Student: The target is aspartate kinase from Desulforhopalus singaporensis: MDITEKTHIGGIKFSQELVQFSVRRTDLSDPPAEKILTRLAEKNINIPFLCSDSVTDKTTTHFCVDHSDAGQVDQIITLLPYSAKNITTIRGIGLLTLFPHRNSLGLLGRIINTLARHDLAVYTCVTSISALAFTTDFNQLDCIVEKLLDVIELPQNHAPFRQEFQLKQPPR

The starting minibinder is: HRRRVEAPTANADALIALAQQAAKSEGPDFELSVSRDDDRRTYRLRDGDTEITITKDGDRGTVSVEER

The predicted pose of the binder on its target:
């Protein structure tokens, strides 16, 4: 087998800087995470990442907001009767989304191996037929893609990775 | 002929969740097996050519990838 062969994928997207919140559901004494999400929707706060897992035998909901919106999330959580031990907040988050042409364990293994071999953080992952997304440290996004390009290949006319770095400050 | 890489990981829970999601998809037939030995949990996700193994022992995690 040619060990230098790369997996062709359809693309990669970066997020702007986010904050990740994780809400662990231990029992019925805490409200469901949907109470937070409903309040965010009422305030028109965008949620670029949302998933749930049950790795710890209890459901944990993970979601991200833009870093400038994190204060509003903190306020909403404070006004609801959550146990503080069941809320985890991680700042300085980047979301990396890969768009494979087909789902394969070989691709997933190469990505996992690359991240682990380079001690690159992974906080939460989600996969589907059309996308693999994970949260990591925002300041590591460029490094992560550089390492992934050893094992994946992008289309020749792929768009820039970071749209937010091309923006000037918004006009008033 | 076989390639194996093993490394520590600080985020074994995220990788375990990913393996569980991949095993539930209606796409390729992935096999997930789980074993427990005291505080150690081992998750193996396989297809014909690749095996991903995630081991969590308390706060310590490792991941290995083996390709044929």
């Amino acid at each position: 087998m040619d060990i230098t062969e790369k997996t062709h994928i359809g693309g990669i997207k970066f997020s702007q800087e986010l904050v990740q919140f994780s809400v662990r559901r231990t029992d019925l004494s805490d409200p469901p995470a949907e109470k937070i999400l409903t309040r965010l929707a009422e305030k028109n706060i965008n949620i670029p990442f949302l998933c749930s897992d049950s790795v710890t035998d209890k459901t944990t909901t993970h979601f991200c907001v833009d870093h400038s919106d994190a204060g509003q999330v903190d306020q909403i959580i404070t006004l609801l009767p959550y146990s503080a031990k069941n809320i985890t907040t991680i700042r300085g988050i980047g979301l990396l989304t890969l768009f494979p042409h087909r789902n394969s364990l070989g691709l997933l293994g190469r990505i996992i191996n690359t991240l682990a071999r380079h001690d690159l953080a992974v906080y939460t992952c989600v996969t589907s037929i059309s996308a693999l997304a994970f949260t990591t440290d925002f300041n590591q996004l460029d490094c992560i893609v550089e390492k992934l390009l050893d094992v994946i290949e992008l289309p020749q006319n792929h768009a820039p990775f970071r749209q937010e770095f091309q923006l000037k400050q918004p006009p008033r | 002929h076989r390639r194996r890489v093993e490394a520590p990981t600080a985020n074994a829970d995220a990788l375990i969740a990913l393996a569980q999601q991949a095993a539930k998809s209606e796409g390729p037939d992935f096999e997930l097996s789980v074993s427990r030995d005291d505080d150690r949990r081992t998750y193996r996700l396989r297809d014909g050519d690749t095996e991903i193994t995630i081991t969590k022992d308390g706060d310590r995690g490792t991941v290995s990838v083996e390709e044929r």

All structures and binding changes here are computed predictions, not laboratory measurements.

Binder R46 grazes target L105, and I52 rests against target L105, L108, G109 and I112. Give me a call on R46->A with I52->F: keep, cut, or indifferent?

Tutor: Indifferent; predicted binding is flat, so the starting design remains the parent sequence. A46 still grazes L105, and F52 keeps its partners except L108. This greasy patch seems to accept a ring without benefiting from it.

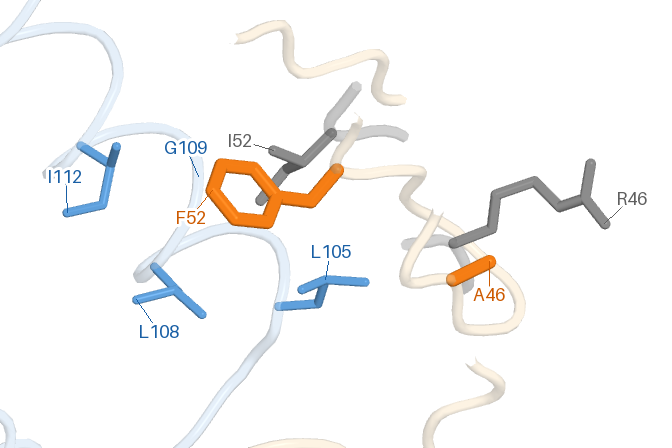
Binder I52->F and R46->A, with old side chains in gray, new ones in orange, and target L105, L108, G109 and I112 in blue. Here and below, any dashes link polar atoms that lie close in one sampled model; some don't hold up in repeat predictions, and the text doesn't count them.

Student: Binder V5 touches target N113, A14 meets V122 and T124, and F30 meets S104 and L105. Would a mutant with V5->H, A14->Y and F30->Y bind weaker than the parent sequence, or stronger?

Tutor: Weaker, the prediction says, with no reliable placement on the target. Tyrosine may be too bulky where alanine tucks the binder's helix against the target, though any of the three could be responsible.

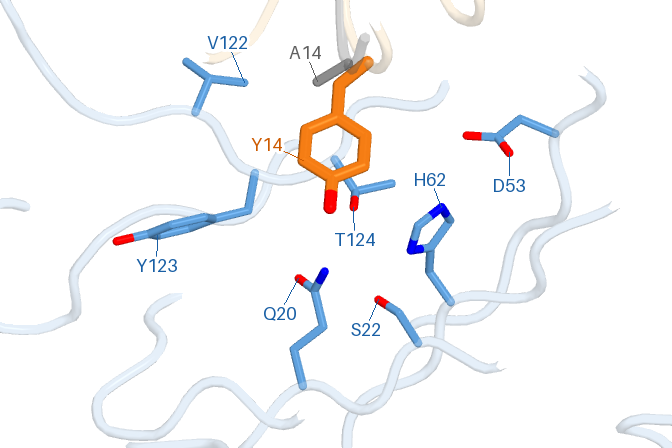
Binder A14->Y near target D53, V122, Y123 and T124.

Student: Binder A17 contacts target D53, and binder D47 contacts target L105. Is it true, as my colleague thinks, that A17->G with D47->A binds more poorly?

Tutor: Yes, the prediction sides with your colleague. The new contacts are uncertain, but both substitutions trim interface side chains, and glycine may also loosen the helix.

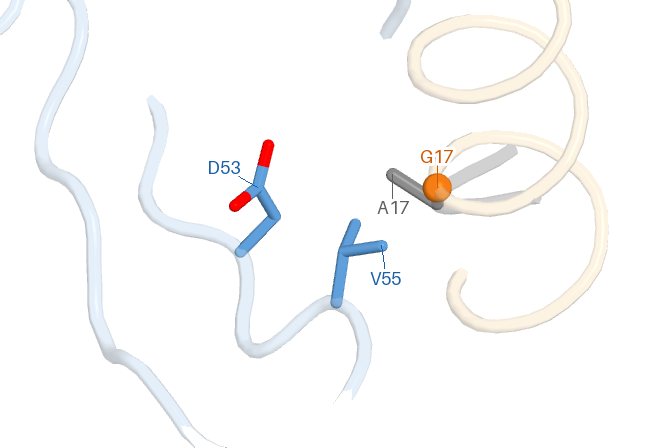
Binder A17->G beside target D53 and V55.

Student: On the binder's helix, A14 meets target V122 and T124, while L18 nestles among target L108, C125, T127 and L132. Keep, cut, or indifferent on A14->Q with L18->S?

Tutor: Cut; predicted binding worsens, and no dependable pose emerges. A small, polar serine plausibly leaves a largely hydrophobic pocket unfilled, although the glutamine may contribute.

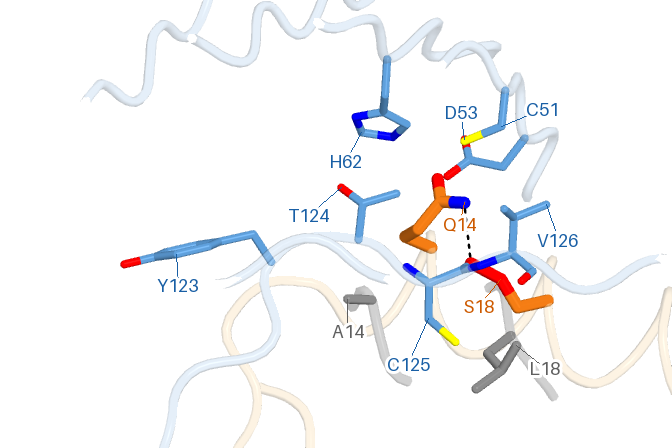
Binder L18->S and A14->Q near target T124, C125 and V126.

Student: Binder D47 and I52 share target L105, with I52 also touching L108, G109 and I112; binder R68 has no steady partner. Would D47->I, I52->Y and R68->M bind weaker or stronger?

Tutor: Much weaker, by prediction, and the binding geometry is unresolved. Since phenylalanine is tolerated at 52, burying tyrosine's hydroxyl is one suspect, but the other substitutions could matter too.

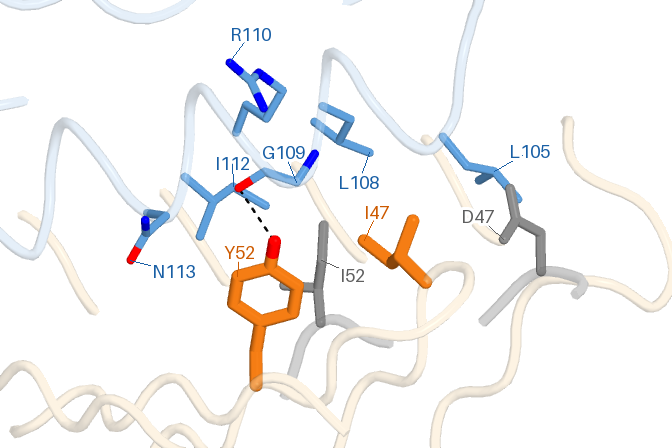
Binder I52->Y and D47->I near target L105, L108, G109 and I112.

Student: Binder D13 touches target V55, L18 fills the pocket by target L108 and C125, and F30 covers target S104 and L105. My colleague expects poorer binding from D13->M, L18->M and F30->A. Is that so?

Tutor: Yes, modelled binding drops. Without a trustworthy pose, I can't divide the blame, though removing the F30 ring could uncover target L105.

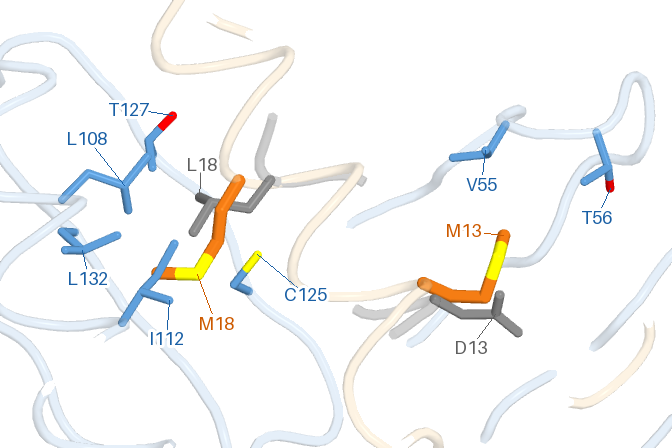
Binder L18->M and D13->M near target V55, L108, C125 and L132.

Student: Binder L18 occupies that pocket, and L45, on a strand, leans on target L105. What is your call on L18->V with L45->M?

Tutor: Cut; computed binding worsens. The mutant's placement is uncertain, but valine is shorter and less comfortable in a helix, so it may fill the pocket poorly. The effect of M45 can't be separated.

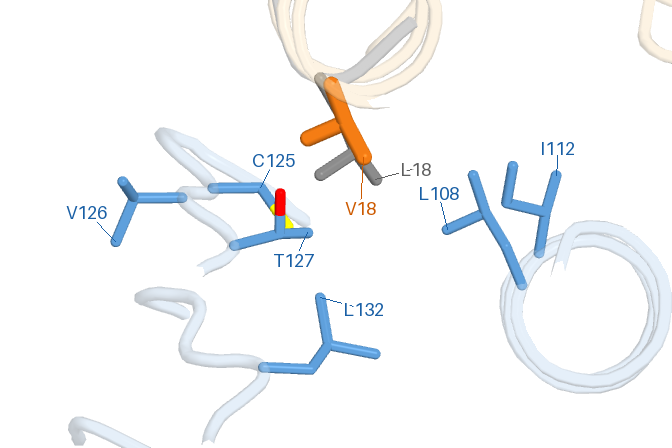
Binder L18->V facing target L108, C125, T127 and L132.

Student: L18->I, E67->I and R68->Q change the binder's pocket residue, its salt bridge partner for target R110, and its free end. Weaker or stronger?

Tutor: Weaker is the prediction, with no clear pose. Isoleucine at 67 cannot form the salt bridge, and at 18 its branching near the backbone may fit awkwardly.

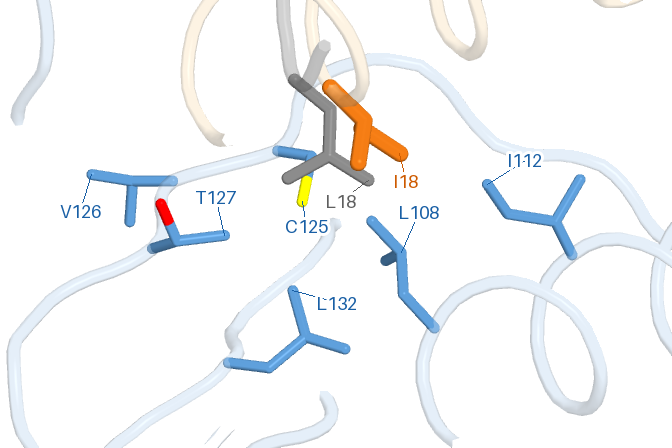
Binder L18->I facing target L108, I112, C125 and L132.

Student: Binder N11 touches target V122 and hydrogen bonds to its backbone; binder H1 and E26 have no lasting contacts. Is my colleague right that H1->S, N11->R and E26->M bind more poorly?

Tutor: No, predicted binding is far stronger, and this becomes the parent sequence. The binder shifts: R11 lies along target D119, L120 and A121, M26 reaches N103, S104 and L108, and binder L15 gains L115 and A116. The longer arginine and the newly engaged, nonpolar methionine may secure opposite ends of the helix. S1 stays free.

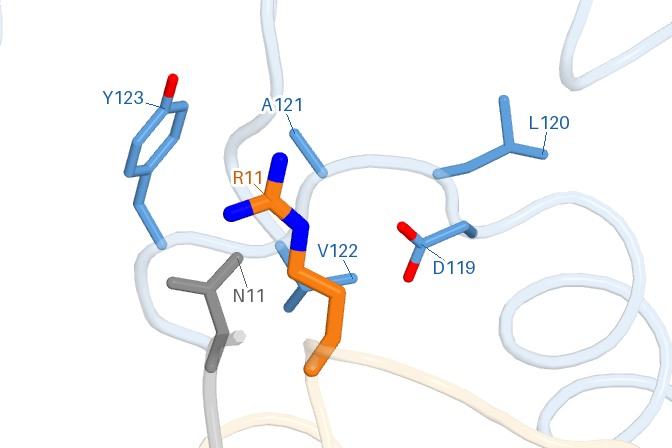
Binder N11->R near target D119, L120, A121 and V122.

Student: Binder L15 now touches target I112, L115 and A116. Keep, cut, or indifferent on L15->F?

Tutor: Keep; predicted binding improves, giving a new parent sequence. F15 touches target I112, L115 and V122, and the binder's helix regains contact with target D53 and V55. This substitution stands alone, so it earns the credit; the ring probably fills this hydrophobic surface more fully.

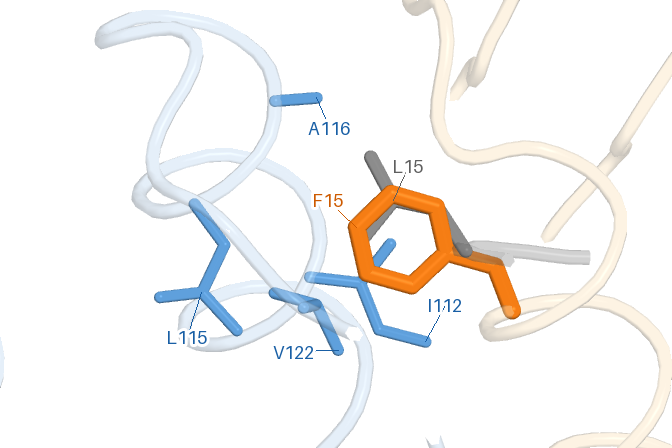
Binder L15->F among target I112, L115, A116 and V122.

Student: Binder R3 has no steady partner, P8 brushes target A116, and M26 meets target N103 and S104. Would R3->S, P8->S and M26->L bind weaker or stronger?

Tutor: Weaker, as modelled. S3 hydrogen bonds to target N113, S8 is disengaged, and L26 trades target S104 for I129. Binder V5 slides from target N113 to A116 and R117, and binder A7 loses A116. Either the repositioned first strand or the branched leucine could be the cost.

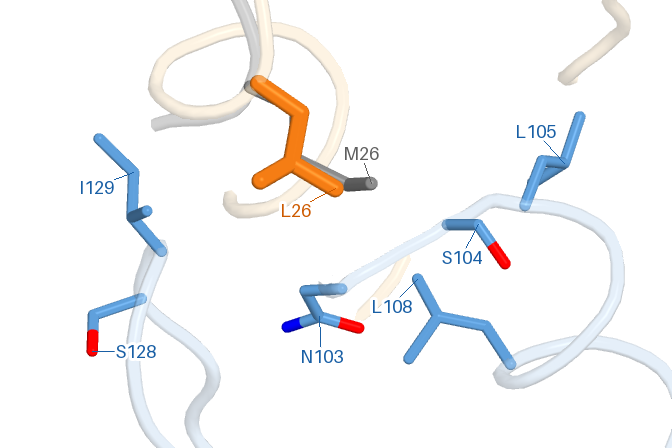
Binder M26->L near target N103, S104 and I129.

Student: Binder R3 is free, A14 touches target V122, and F15 meets I112, L115 and V122. My colleague thinks R3->N, A14->G and F15->L bind more poorly. Your opinion?

Tutor: No, predicted binding is comparable, and the parent sequence stays. N3 grazes target D2, G14 grazes V122, and L15 trades V122 for A116. Binder R11 gains a salt bridge to target D119, perhaps offsetting lost contacts with target D53 and V55.

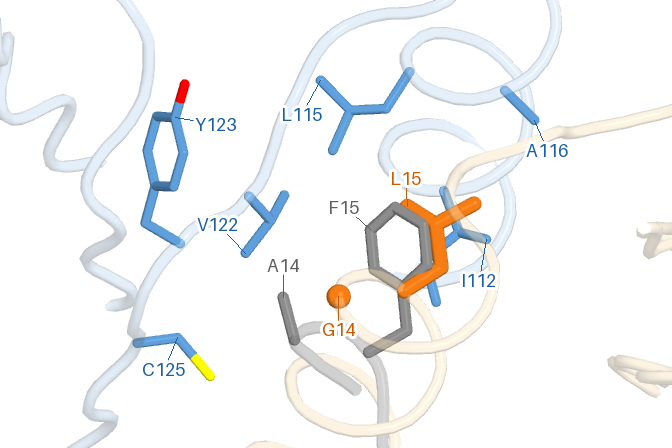
Binder F15->L and A14->G near target I112, L115, A116 and V122.

Student: Binder V5, on the first strand, rests on target N113. What is your call on V5->Y?

Tutor: Indifferent; computed binding is flat, so valine stays. Y5 touches the same N113, suggesting that the larger side chain finds little extra to hold at this edge.

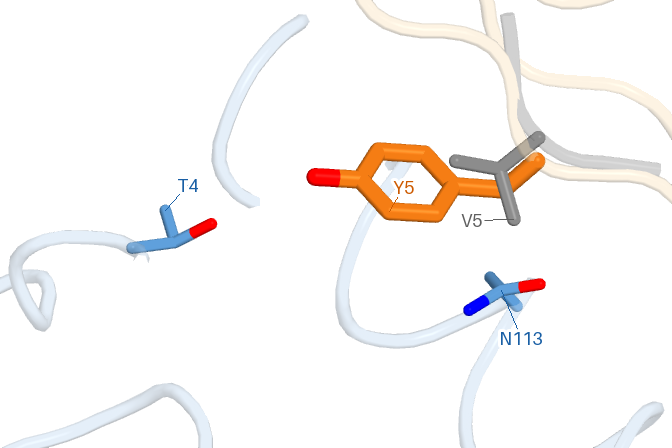
Binder V5->Y beside target T4 and N113.

Student: With binder R3 unengaged and F15 against target I112, L115 and V122, would R3->S plus F15->L bind weaker or stronger?

Tutor: Far weaker, according to the prediction. S3 hydrogen bonds to target N113, L15 holds only I112, and the helix loses target D53 and V55. Leucine is tolerated at 15 in other company, and both mutants carrying S3 fare worse, so serine may encourage a poorer pose. No mutant isolates it, however.

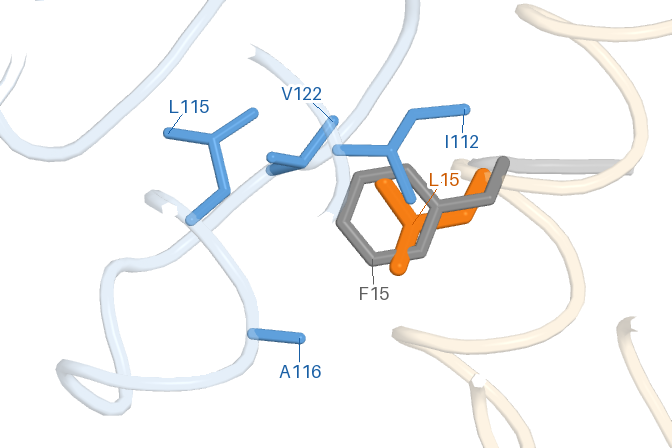
Binder F15->L among target I112, L115, A116 and V122.

Student: Binder A14 touches target V122, A17 touches D53, and Q21 lies on V126 while hydrogen bonding to the backbone of C125 and T127. Do A14->G, A17->R and Q21->E bind more poorly, as my colleague thinks?

Tutor: No, the mutant is predicted to bind more strongly and becomes the parent sequence. R17 forms a salt bridge with target D53 and lies against T124 and C125. E21 hydrogen bonds to target T127 through backbone and side chain, G14 just skims V122, and binder R11 pairs with target D119. Better polar matching probably helps, though the three substitutions share the result.

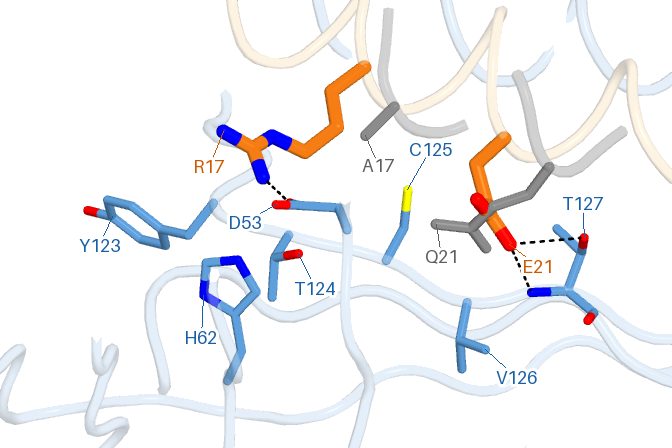
Binder Q21->E and A17->R near target D53, T124, C125 and T127.

Student: Binder F15 now touches target I112, L115, A116 and V122; L18 touches L108, V122, C125 and L132; binder L32 has no steady contact. Keep, cut, or indifferent on F15->L, L18->M and L32->F?

Tutor: Keep; modelled binding improves, and all three enter the parent sequence. M18 reaches target L108, I111, I112, L115, V122, C125 and F134. L15 gives up V122, and F32 stays off the target. Flexible methionine seems to reach deeper, perhaps using room left by the smaller residue at 15. Its earlier setback may reflect the accompanying substitutions or the different parent sequence.

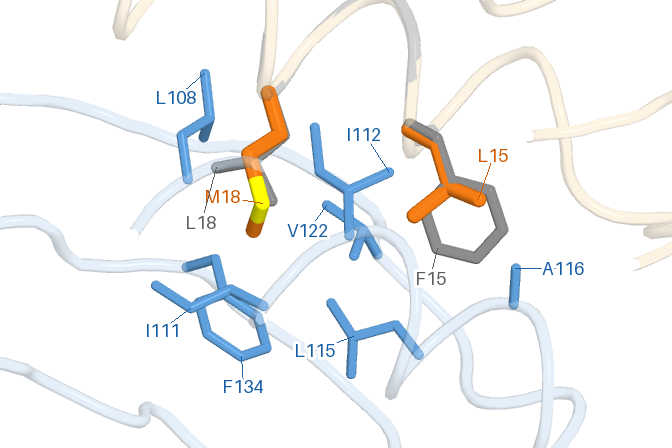
Binder L18->M and F15->L among target L108, I111, I112, L115 and F134.

Student: Binder A7 touches target A116 and R117, and binder S25 hydrogen bonds to target N103. Would A7->I with S25->V bind weaker or stronger?

Tutor: Stronger, by prediction, so both are kept. I7 rests on target A116, V25 fits against N103 and S128, and binder M26 regains target L108. Added nonpolar surface may outweigh the lost hydrogen bond, though neither substitution is seen alone.

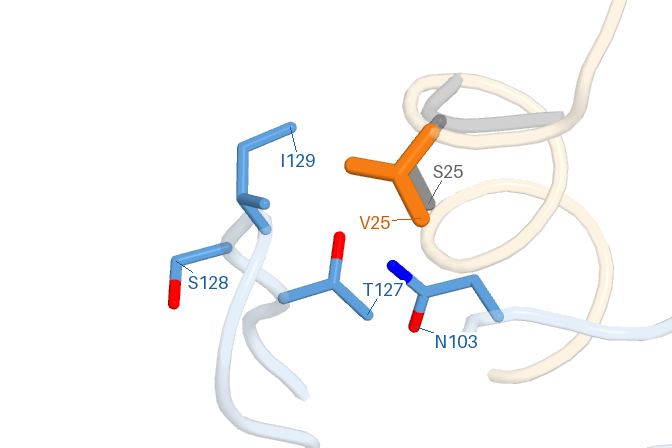
Binder S25->V near target N103, T127, S128 and I129.

Student: Which design comes out best overall, and what does this target want?

Tutor: That last mutant, predicted to bind far better than the starting design: SRRRVEIPTARADGLIRMAQEAAKVMGPDFEFSVSRDDDRRTYRLRDGDTEITITKDGDRGTVSVEER

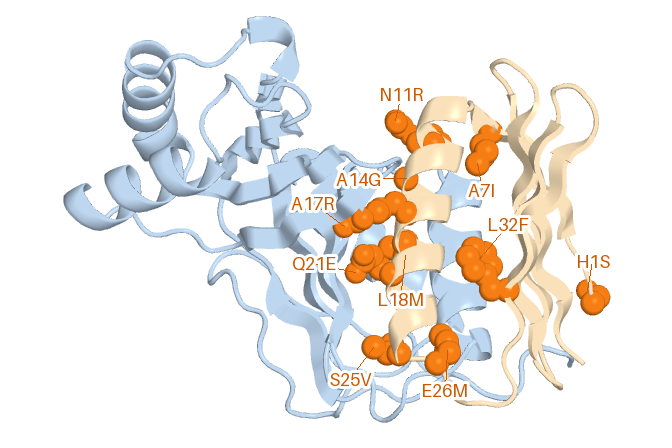
The final complex, with the target pale blue, the binder pale orange and side chains that differ from the start as orange spheres.

Tutor: The predictions favor a hydrophobic center. Binder M18 fills the pocket between the target's helix and strands, with L15 beside it on target I112, L115 and A116; phenylalanine also suits 15 when 18 is leucine. Binder I52 lies along the same target helix, F30 and L45 cover target L105, and nonpolar I7, V25 and M26 extend the edges.

Around that center, they favor matched charges: binder R11 with target D119, binder R17 with target D53, and binder E67 with target R110. Binder position 21 suits a hydrogen bonding partner for target T127, and 14 stays small.

They lean against serine, valine or isoleucine at binder position 18, bulky residues at 14, glycine at 17, tyrosine at 52, serine at 3, and replacing F30, D47 or E67. Those warnings are tentative, because each comes from mutants carrying several substitutions.